# Side-chain swaps in a minibinder for ribosomal protein bS6

A methionine lies on the β-sheet of bacterial small ribosomal subunit protein bS6, in a greasy patch with charged side chains nearby. That surface is the target for our 91-residue helical minibinder. Every structure here is a prediction, and every effect on binding is computed from those models rather than measured.

The target: MARTYEMMYVLRPDLSEEQVNAAMQKYSEMLSDRGATNINVQFWGRRRLAYEIDRFQDGIYVLVHYQGDGAQIAPLERAMRLSEDVIRYLTLRASDTKSRRSSVSPLTATVMATAEEAEPAAEEA

The starting binder: SDERTLRAVKRNLLRAARKTRETGDEEAFEDFMLALIKEIVFGMPKELAEKALKVLEDVYDELARKGKLSEDMKEIMEEQMEALRKAIAEM

Co-folded model of the target and the binder:
Amino acid sequence: MARTYEMMYVLRPDLSEEQVNAAMQKYSEMLSDRGATNINVQFWGRRRLAYEIDRFQDGIYVLVHYQGDGAQIAPLERAMRLSEDVIRYLTLRASDTKSRRSSVSPLTATVMATAEEAEPAAEEA
Amino acid sequence: SDERTLRAVKRNLLRAARKTRETGDEEAFEDFMLALIKEIVFGMPKELAEKALKVLEDVYDELARKGKLSEDMKEIMEEQMEALRKAIAEM
């Protein structure tokens, strides 16, 4: 049963362009080899991290949408966990309705952006 | 600071839940939750992400107890909190 997944990963900012491309190709090929289809890779580039991770203040963000049966998740996450080049990763099941359009940028709906619209917190009754 | 970040997480979640109760737009709530989970995983070190998860769990428990979460909202939050818990364990 095929479902849409969103896989986001962040690479070390000190990787060369060749290393970044190799990582992107590696994970895309792993997804394809394990039966994922409609693989769409979006390179979002270098972005500042909200917090320092492993002494890095920036990271290189890559977003991947794919269709699969979920069997791709564990082996991809294991490969990323073992990689010295990946500092964060997350796979979420995407909504079948409109979430793909609203996930144009992982930083668009940040905690800070919503806080700028802040009204006083509602009291709970 | 960490405390300010955690307060913003709580405030924004409560606001999103209230807006969803008022509008019925549970797709927008799901989009908010996805964005929040991504912000925690990609924007926080492990220890802070653990505290953020606790905030989400506490808000869930309180709103559920007060009858302020629809069944769809409960399912959305439970799924996303479980995904966050798994992601933190892998950090």

At the start, the binder's helix 2 sets F42 against that methionine, M8, and the target's V10, Y61, R88, Y89 and L90. A turn away, binder K38 forms a salt bridge with target E6. Each mutant is built on, and compared with, the best design so far: the baseline.

## F42Y and K46E

Given F42Y and K46E, the binder is predicted to bind less strongly. F42 fills the patch around target M8, while K46, in helix 3, only grazes target R88. Tyrosine's hydroxyl may be costly to bury there, but the mutant has no reliable pose in which to check.

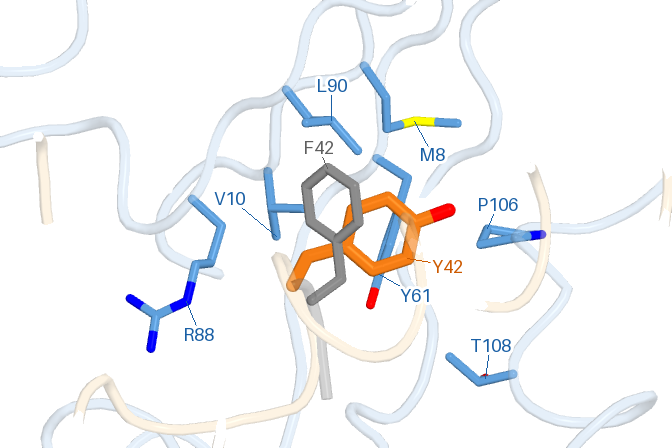
F42Y near target M8, V10 and Y61, with the old side chain gray, the new one orange and target residues blue. Dashes in these pictures mark polar contacts in a single prediction; only those that persist from model to model count as bonds in the text.

## K68M

Against bS6, the K68M mutant is predicted to outperform the baseline, and it takes over that role. Neither lysine nor methionine at this loop position keeps a steady hold on the target. Elsewhere, binder L34 picks up target A94, and binder E90 stops packing against target R81 and Y89. The contacts don't explain the gain.

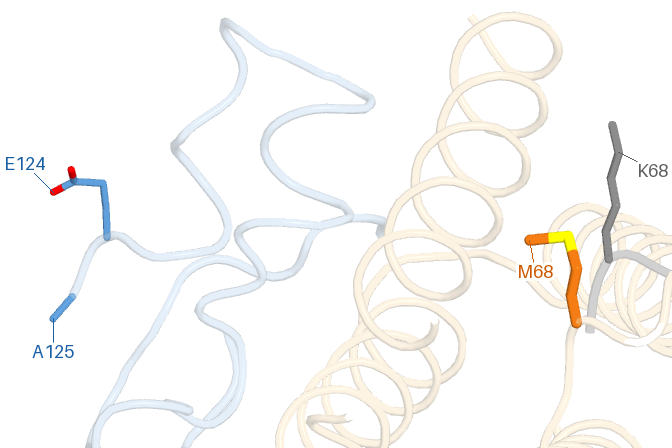
K68M, shown with target E124 and A125.

## E30P, F42V and A83K

With E30P, F42V and A83K in place, predicted binding is far weaker. In the baseline, E30 rests on target S95, F42 covers the greasy patch and A83 brushes target L92. No dependable pose emerges afterward. Proline may disturb helix 2, and valine may be too short to replace a ring.

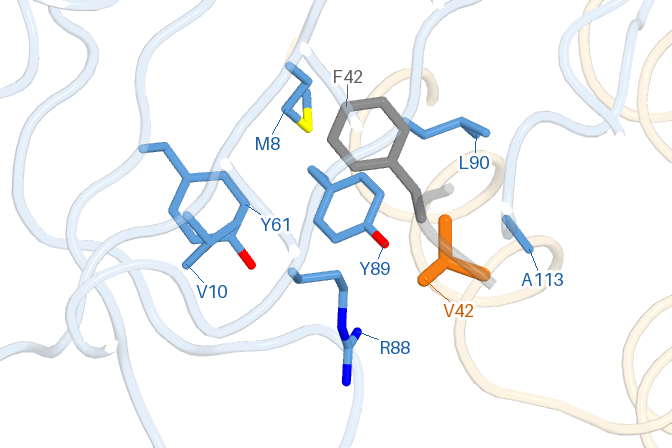
F42V, shown with target M8, V10 and L90.

## D31A, K38V and E39V

If the binder takes D31A, K38V and E39V, it is expected to bind less strongly. D31 only skims target K98, but K38 pairs with target E6, and E39 hydrogen-bonds to the backbone of target T110, V111 and M112. Valine's side chain can do neither job, which may be why the mutant cannot be placed with confidence.

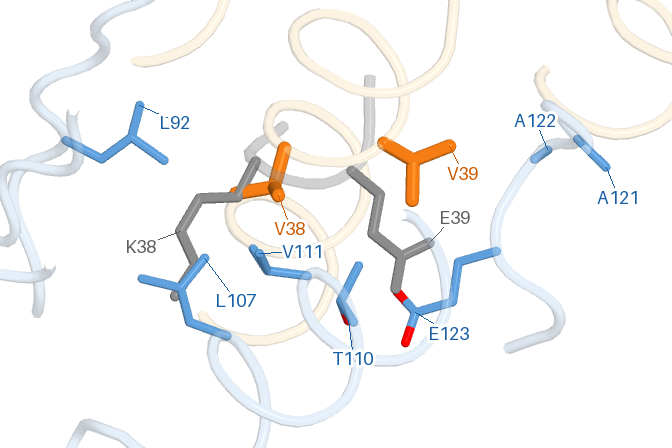
K38V and E39V, with target L92, T110 and V111.

## D31R, F42W and P45Y

The mutant carrying D31R, F42W and P45Y performs far worse than the baseline in the predictions. D31 has little contact to lose, whereas F42 sits on the sheet and the loop residue P45 leans on target Y51. Larger rings could crowd both spots, though there is no trustworthy pose to show it.

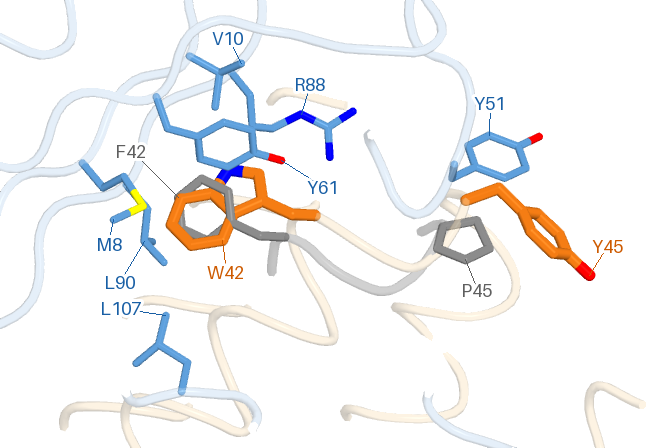
F42W and P45Y, with target M8, Y51 and Y61.

## N12Y, E39W and Q80M

With N12Y, E39W and Q80M, modelled binding is far weaker. N12, in helix 1, and E39 both hydrogen-bond to the backbone of target V111, while Q80 lightly meets target L92 and R93. The mutant finds no clear pose, perhaps because bulky aromatics fit poorly where smaller polar groups met the backbone.

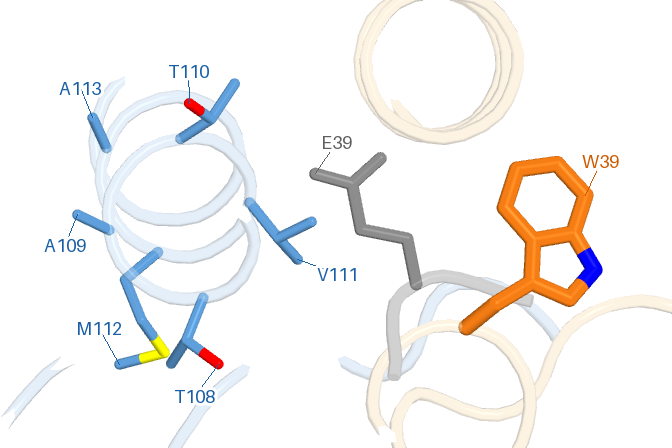
E39W beside the target stretch from T108 to A113.

## D31N and F42E

Swap in D31N and F42E, and the binder is predicted to bind much less strongly. The first is a mild change at a marginal contact with target K98. The second puts a carboxylate where a ring lay on target M8, V10 and L90. Burying that charge seems the likelier problem, but the new contacts are uncertain.

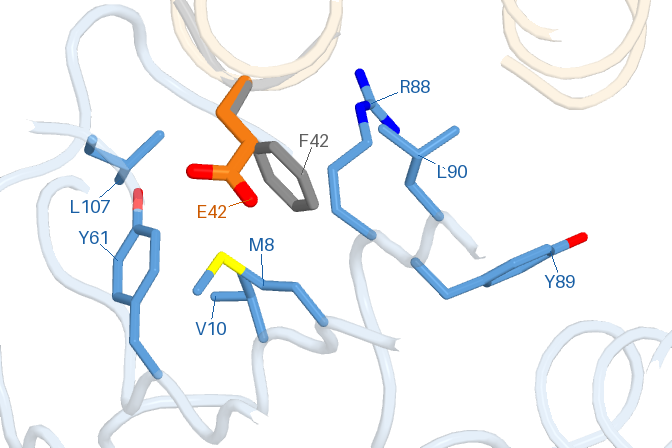
F42E laid onto the baseline's pose, with target M8, V10 and L90.

## T5F, F42I and P45F

Against the target, the combination of T5F, F42I and P45F is computed to fare far worse. T5, in helix 1, hardly reaches target M112, while F42 and P45 pack against the sheet and target Y51 respectively. Reshaping both contacts at once may spoil the fit, and no convincing complex results.

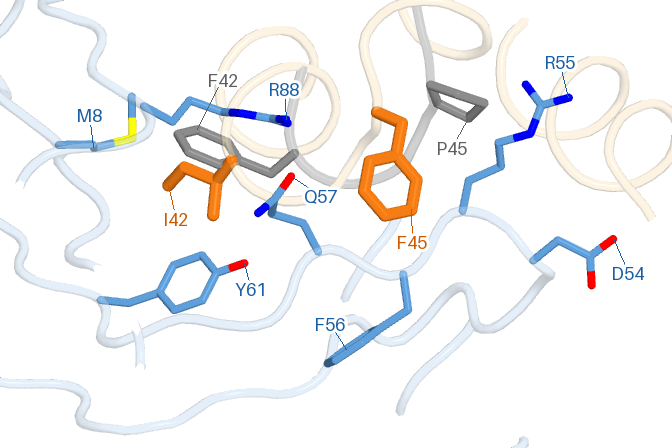
F42I and P45F, with target M8, F56, Y61 and R88.

## D31L and G43S

With D31L and G43S in helix 2, predicted binding is weaker. Leucine grazes target K98 just as aspartate did. Serine keeps glycine's faint contact with target A50 and Y51, and also brushes target L107 and T108. The binder shifts and even gains a backbone hydrogen bond from its V41 to target R88, so the contacts leave this loss unexplained.

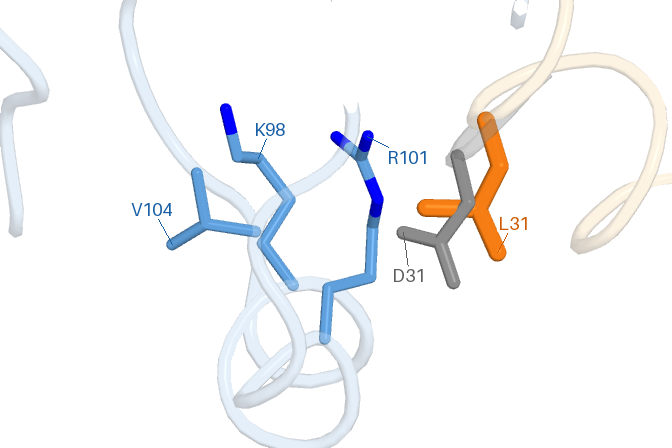
D31L, shown with target K98, R101 and V104.

## K38Y

Given K38Y alone, the binder is expected to bind about as strongly as before. Lysine's salt bridge to target E6 becomes a hydrogen bond, and the ring adds packing against target M8, L90, L92 and L107. The extra surface plausibly offsets the lost charge pair. The baseline keeps K38.

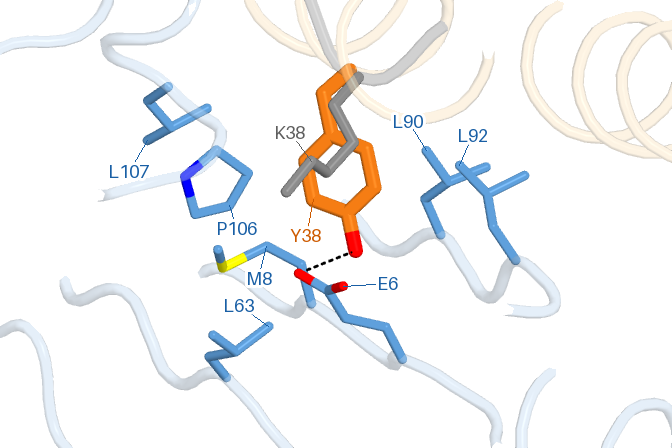
K38Y among target E6, M8, L90 and L92.

## L34R and E79L

The mutant with L34R and E79L performs better than the baseline in the predictions. R34 keeps leucine's packing on target L92 and A94 and adds a salt bridge to target E6, although it also lies against the like-charged target K98. In helix 4, L79 packs against target R93, where glutamate made a salt bridge.

Arginine may suit this spot because its stem can pack while its tip reaches an acid. Neither swap is tested alone, and both join the baseline.

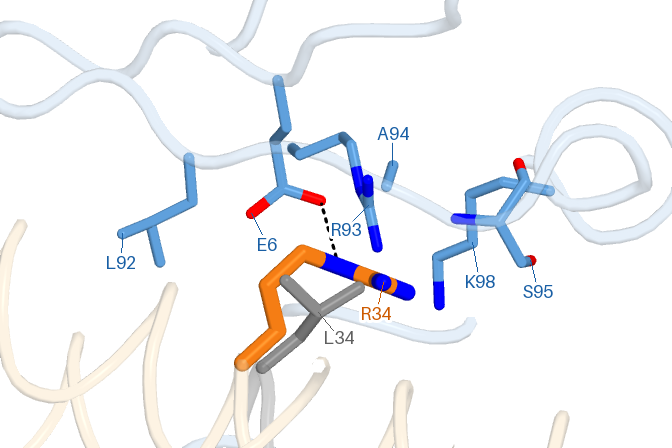
L34R, shown with target E6, L92, A94 and K98.

## K38Y, E39M and P45S

With K38Y, E39M and P45S in place, computed binding is weaker. Y38 again trades the salt bridge with target E6 for a hydrogen bond. Position 39 lets go of target T110, position 45 lets go of target Y51, and the pose moves. Since K38Y was neutral on the previous baseline, the other two swaps look more suspect.

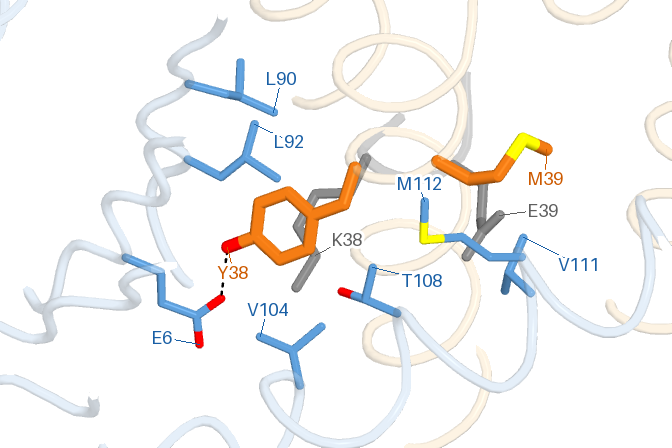
K38Y and E39M, with target E6, L90, L92 and V111.

## R4Q, D31P and R34P

If the binder carries R4Q, D31P and R34P, it is predicted to bind less strongly. Position 4 has no lasting contact either way. The prolines erase the baseline's salt bridges from D31 to target K98 and from R34 to target E6, and P34 only skims target L92 and R93 in a shifted pose. Lacking a backbone NH, proline probably strains helix 2 as well.

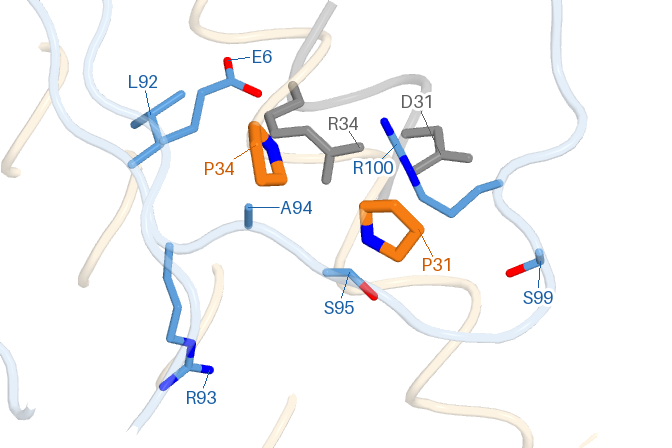
R34P and D31P, with target E6, L92 and R93.

## A35K, F42I and Q80W

Against bS6, the mutant with A35K, F42I and Q80W is predicted to do worse. I42 reaches much of the greasy patch but misses target V10. K35 gives up alanine's packing on target A109, while W80 settles against target L92. The binder moves and its R34 loses the bridge to target E6, so the cost may extend beyond the swapped positions.

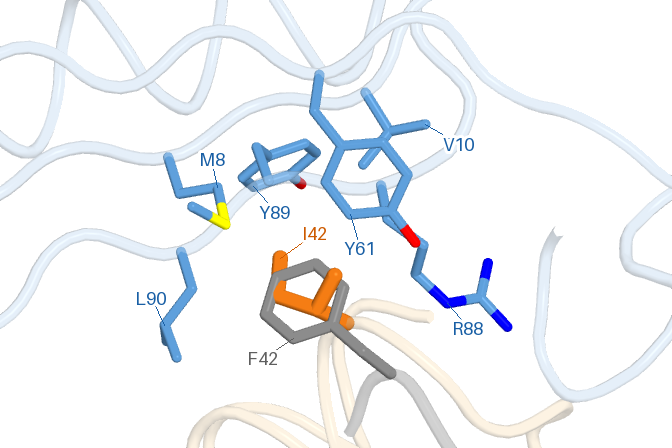
F42I among target M8, V10, Y61 and L90.

## M44Y

With M44Y in place, modelled binding is about the same. This loop position goes from brushing target Y51 to making a backbone hydrogen bond with it, as binder V41 also does in the shifted pose. The added bonds bring no clear benefit, and the baseline keeps M44.

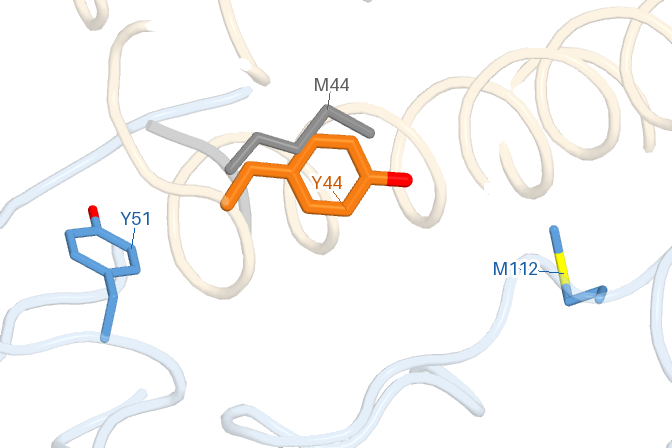
M44Y, shown with target Y51 and M112.

## R34I, K38L and A87E

Swap in R34I, K38L and A87E, and the binder is expected to bind far less strongly. Both basic partners of target E6 disappear, and an acid replaces an alanine that just reaches target L90. Leaving the target's glutamate unpaired beside greasy side chains is a plausible cause, though no reliable pose confirms it.

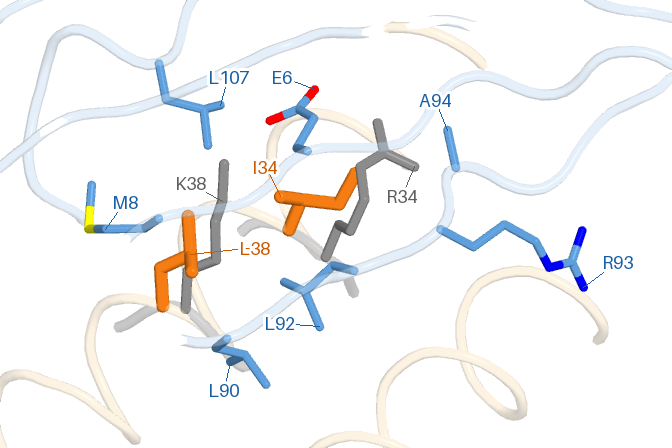
R34I and K38L, with target E6, M8 and L92.

## E27R and F42L

The mutant with E27R and F42L falls behind the baseline in the predictions. R27 loses glutamate's hydrogen bond to target T97. L42 holds target M8, V10, R88 and Y89 but drops L90. As the pose changes, helix 1 gains contacts with target Y51 while binder R34 loses its bridge to target E6. Leucine may cover the patch less well than a flat ring.

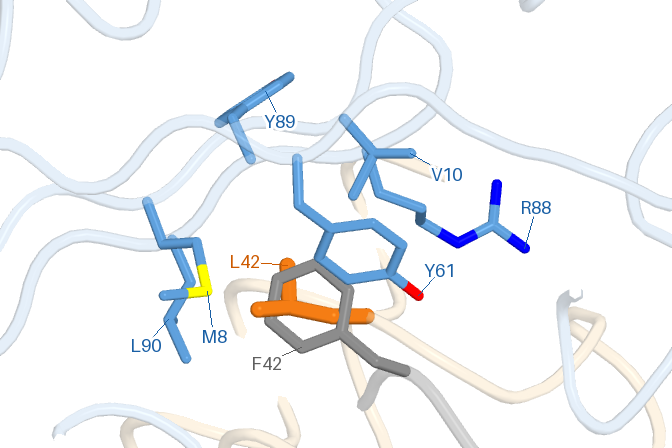
F42L among target M8, V10, R88 and L90.

## D2E and E39A

With D2E and E39A, predicted binding is far weaker. D2, at the start of helix 1, has no steady partner, and its swap preserves the charge. E39 packs against target T110, so trimming it seems the likelier cause. The mutant has no well-defined pose, and that modest contact hardly explains so large a drop.

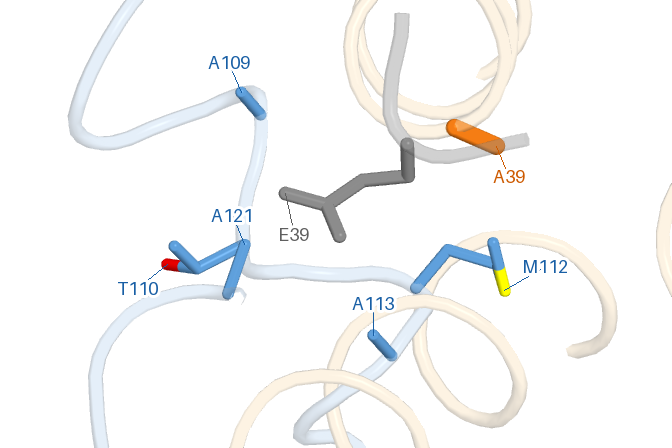
E39A laid onto the baseline's pose, with target A109, T110 and M112.

## E30D, D31K and A35G

If the binder takes E30D, D31K and A35G, it is predicted to bind far more strongly, and all three swaps are kept. D30 retains glutamate's packing on target S95 and the hydrogen bond to its backbone, but loses a salt bridge to target R93. K31 gives up the bridge to target K98, and G35 leaves target A109.

These local losses don't explain the gain. The pose shifts and binder R34 no longer sits close to the positive charge of target K98, so the swaps may together let helix 2 seat more comfortably.

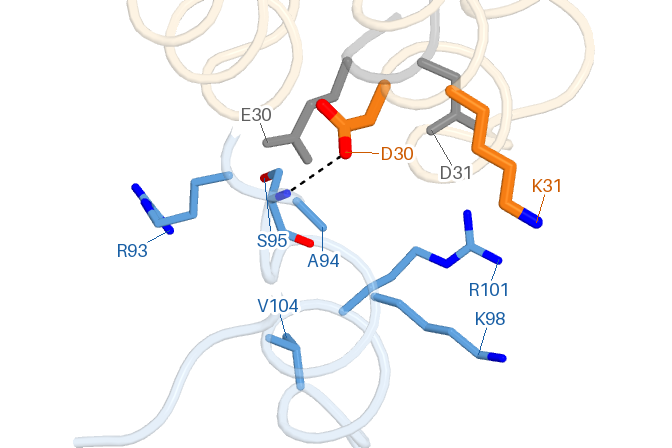
E30D and D31K, with target R93, S95 and K98.

## The resulting design

The best design overall carries E30D, D31K, L34R, A35G, K68M and E79L. It has a confidently modelled interface and is predicted to bind far better than the start.

Its sequence: SDERTLRAVKRNLLRAARKTRETGDEEAFDKFMRGLIKEIVFGMPKELAEKALKVLEDVYDELARKGMLSEDMKEIMELQMEALRKAIAEM

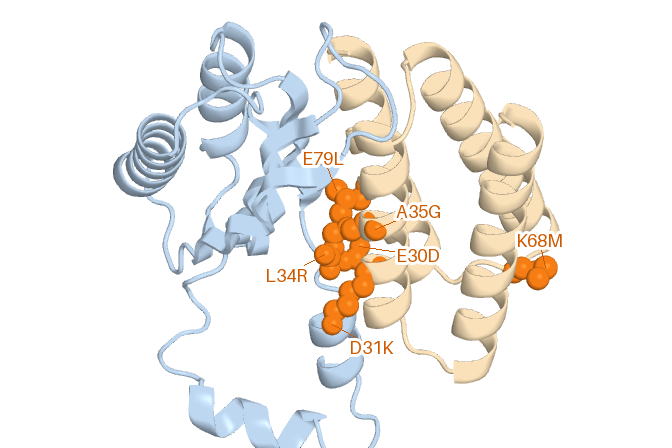
The whole final complex, with the target pale blue, the binder pale orange and side chains that differ from the start as orange spheres.

## What bS6 wants from a binder

The predictions favor a hydrophobic core supplied by helix 2: F42 on the patch around target M8, V41 on target R88 and L90, and I37 on target L92. Every mutant that replaces F42, whether with something smaller, larger or more polar, does worse, though each carries other swaps too.

Beside that core, they favor long, basic partners for target E6, here R34 and K38. Tyrosine, which can still hydrogen-bond, is tolerated at 38 as a lone swap. Mutants that replace binder P45, which rests on target Y51, or binder E39 also lose. Again no swap is isolated, and E39 is not among the final design's main contacts.

Around the rim, the best model matches binder acids to target arginines: E26 with R101, D72 and E75 with R100, and E90 with R81. Binder D30 holds the backbone of target S95, and binder L79 lies against target R93.

The predictions favor keeping D30, K31 and G35 as a set, and avoiding prolines within helix 2, bulky rings at 45, and greasy swaps that leave target E6 without a partner.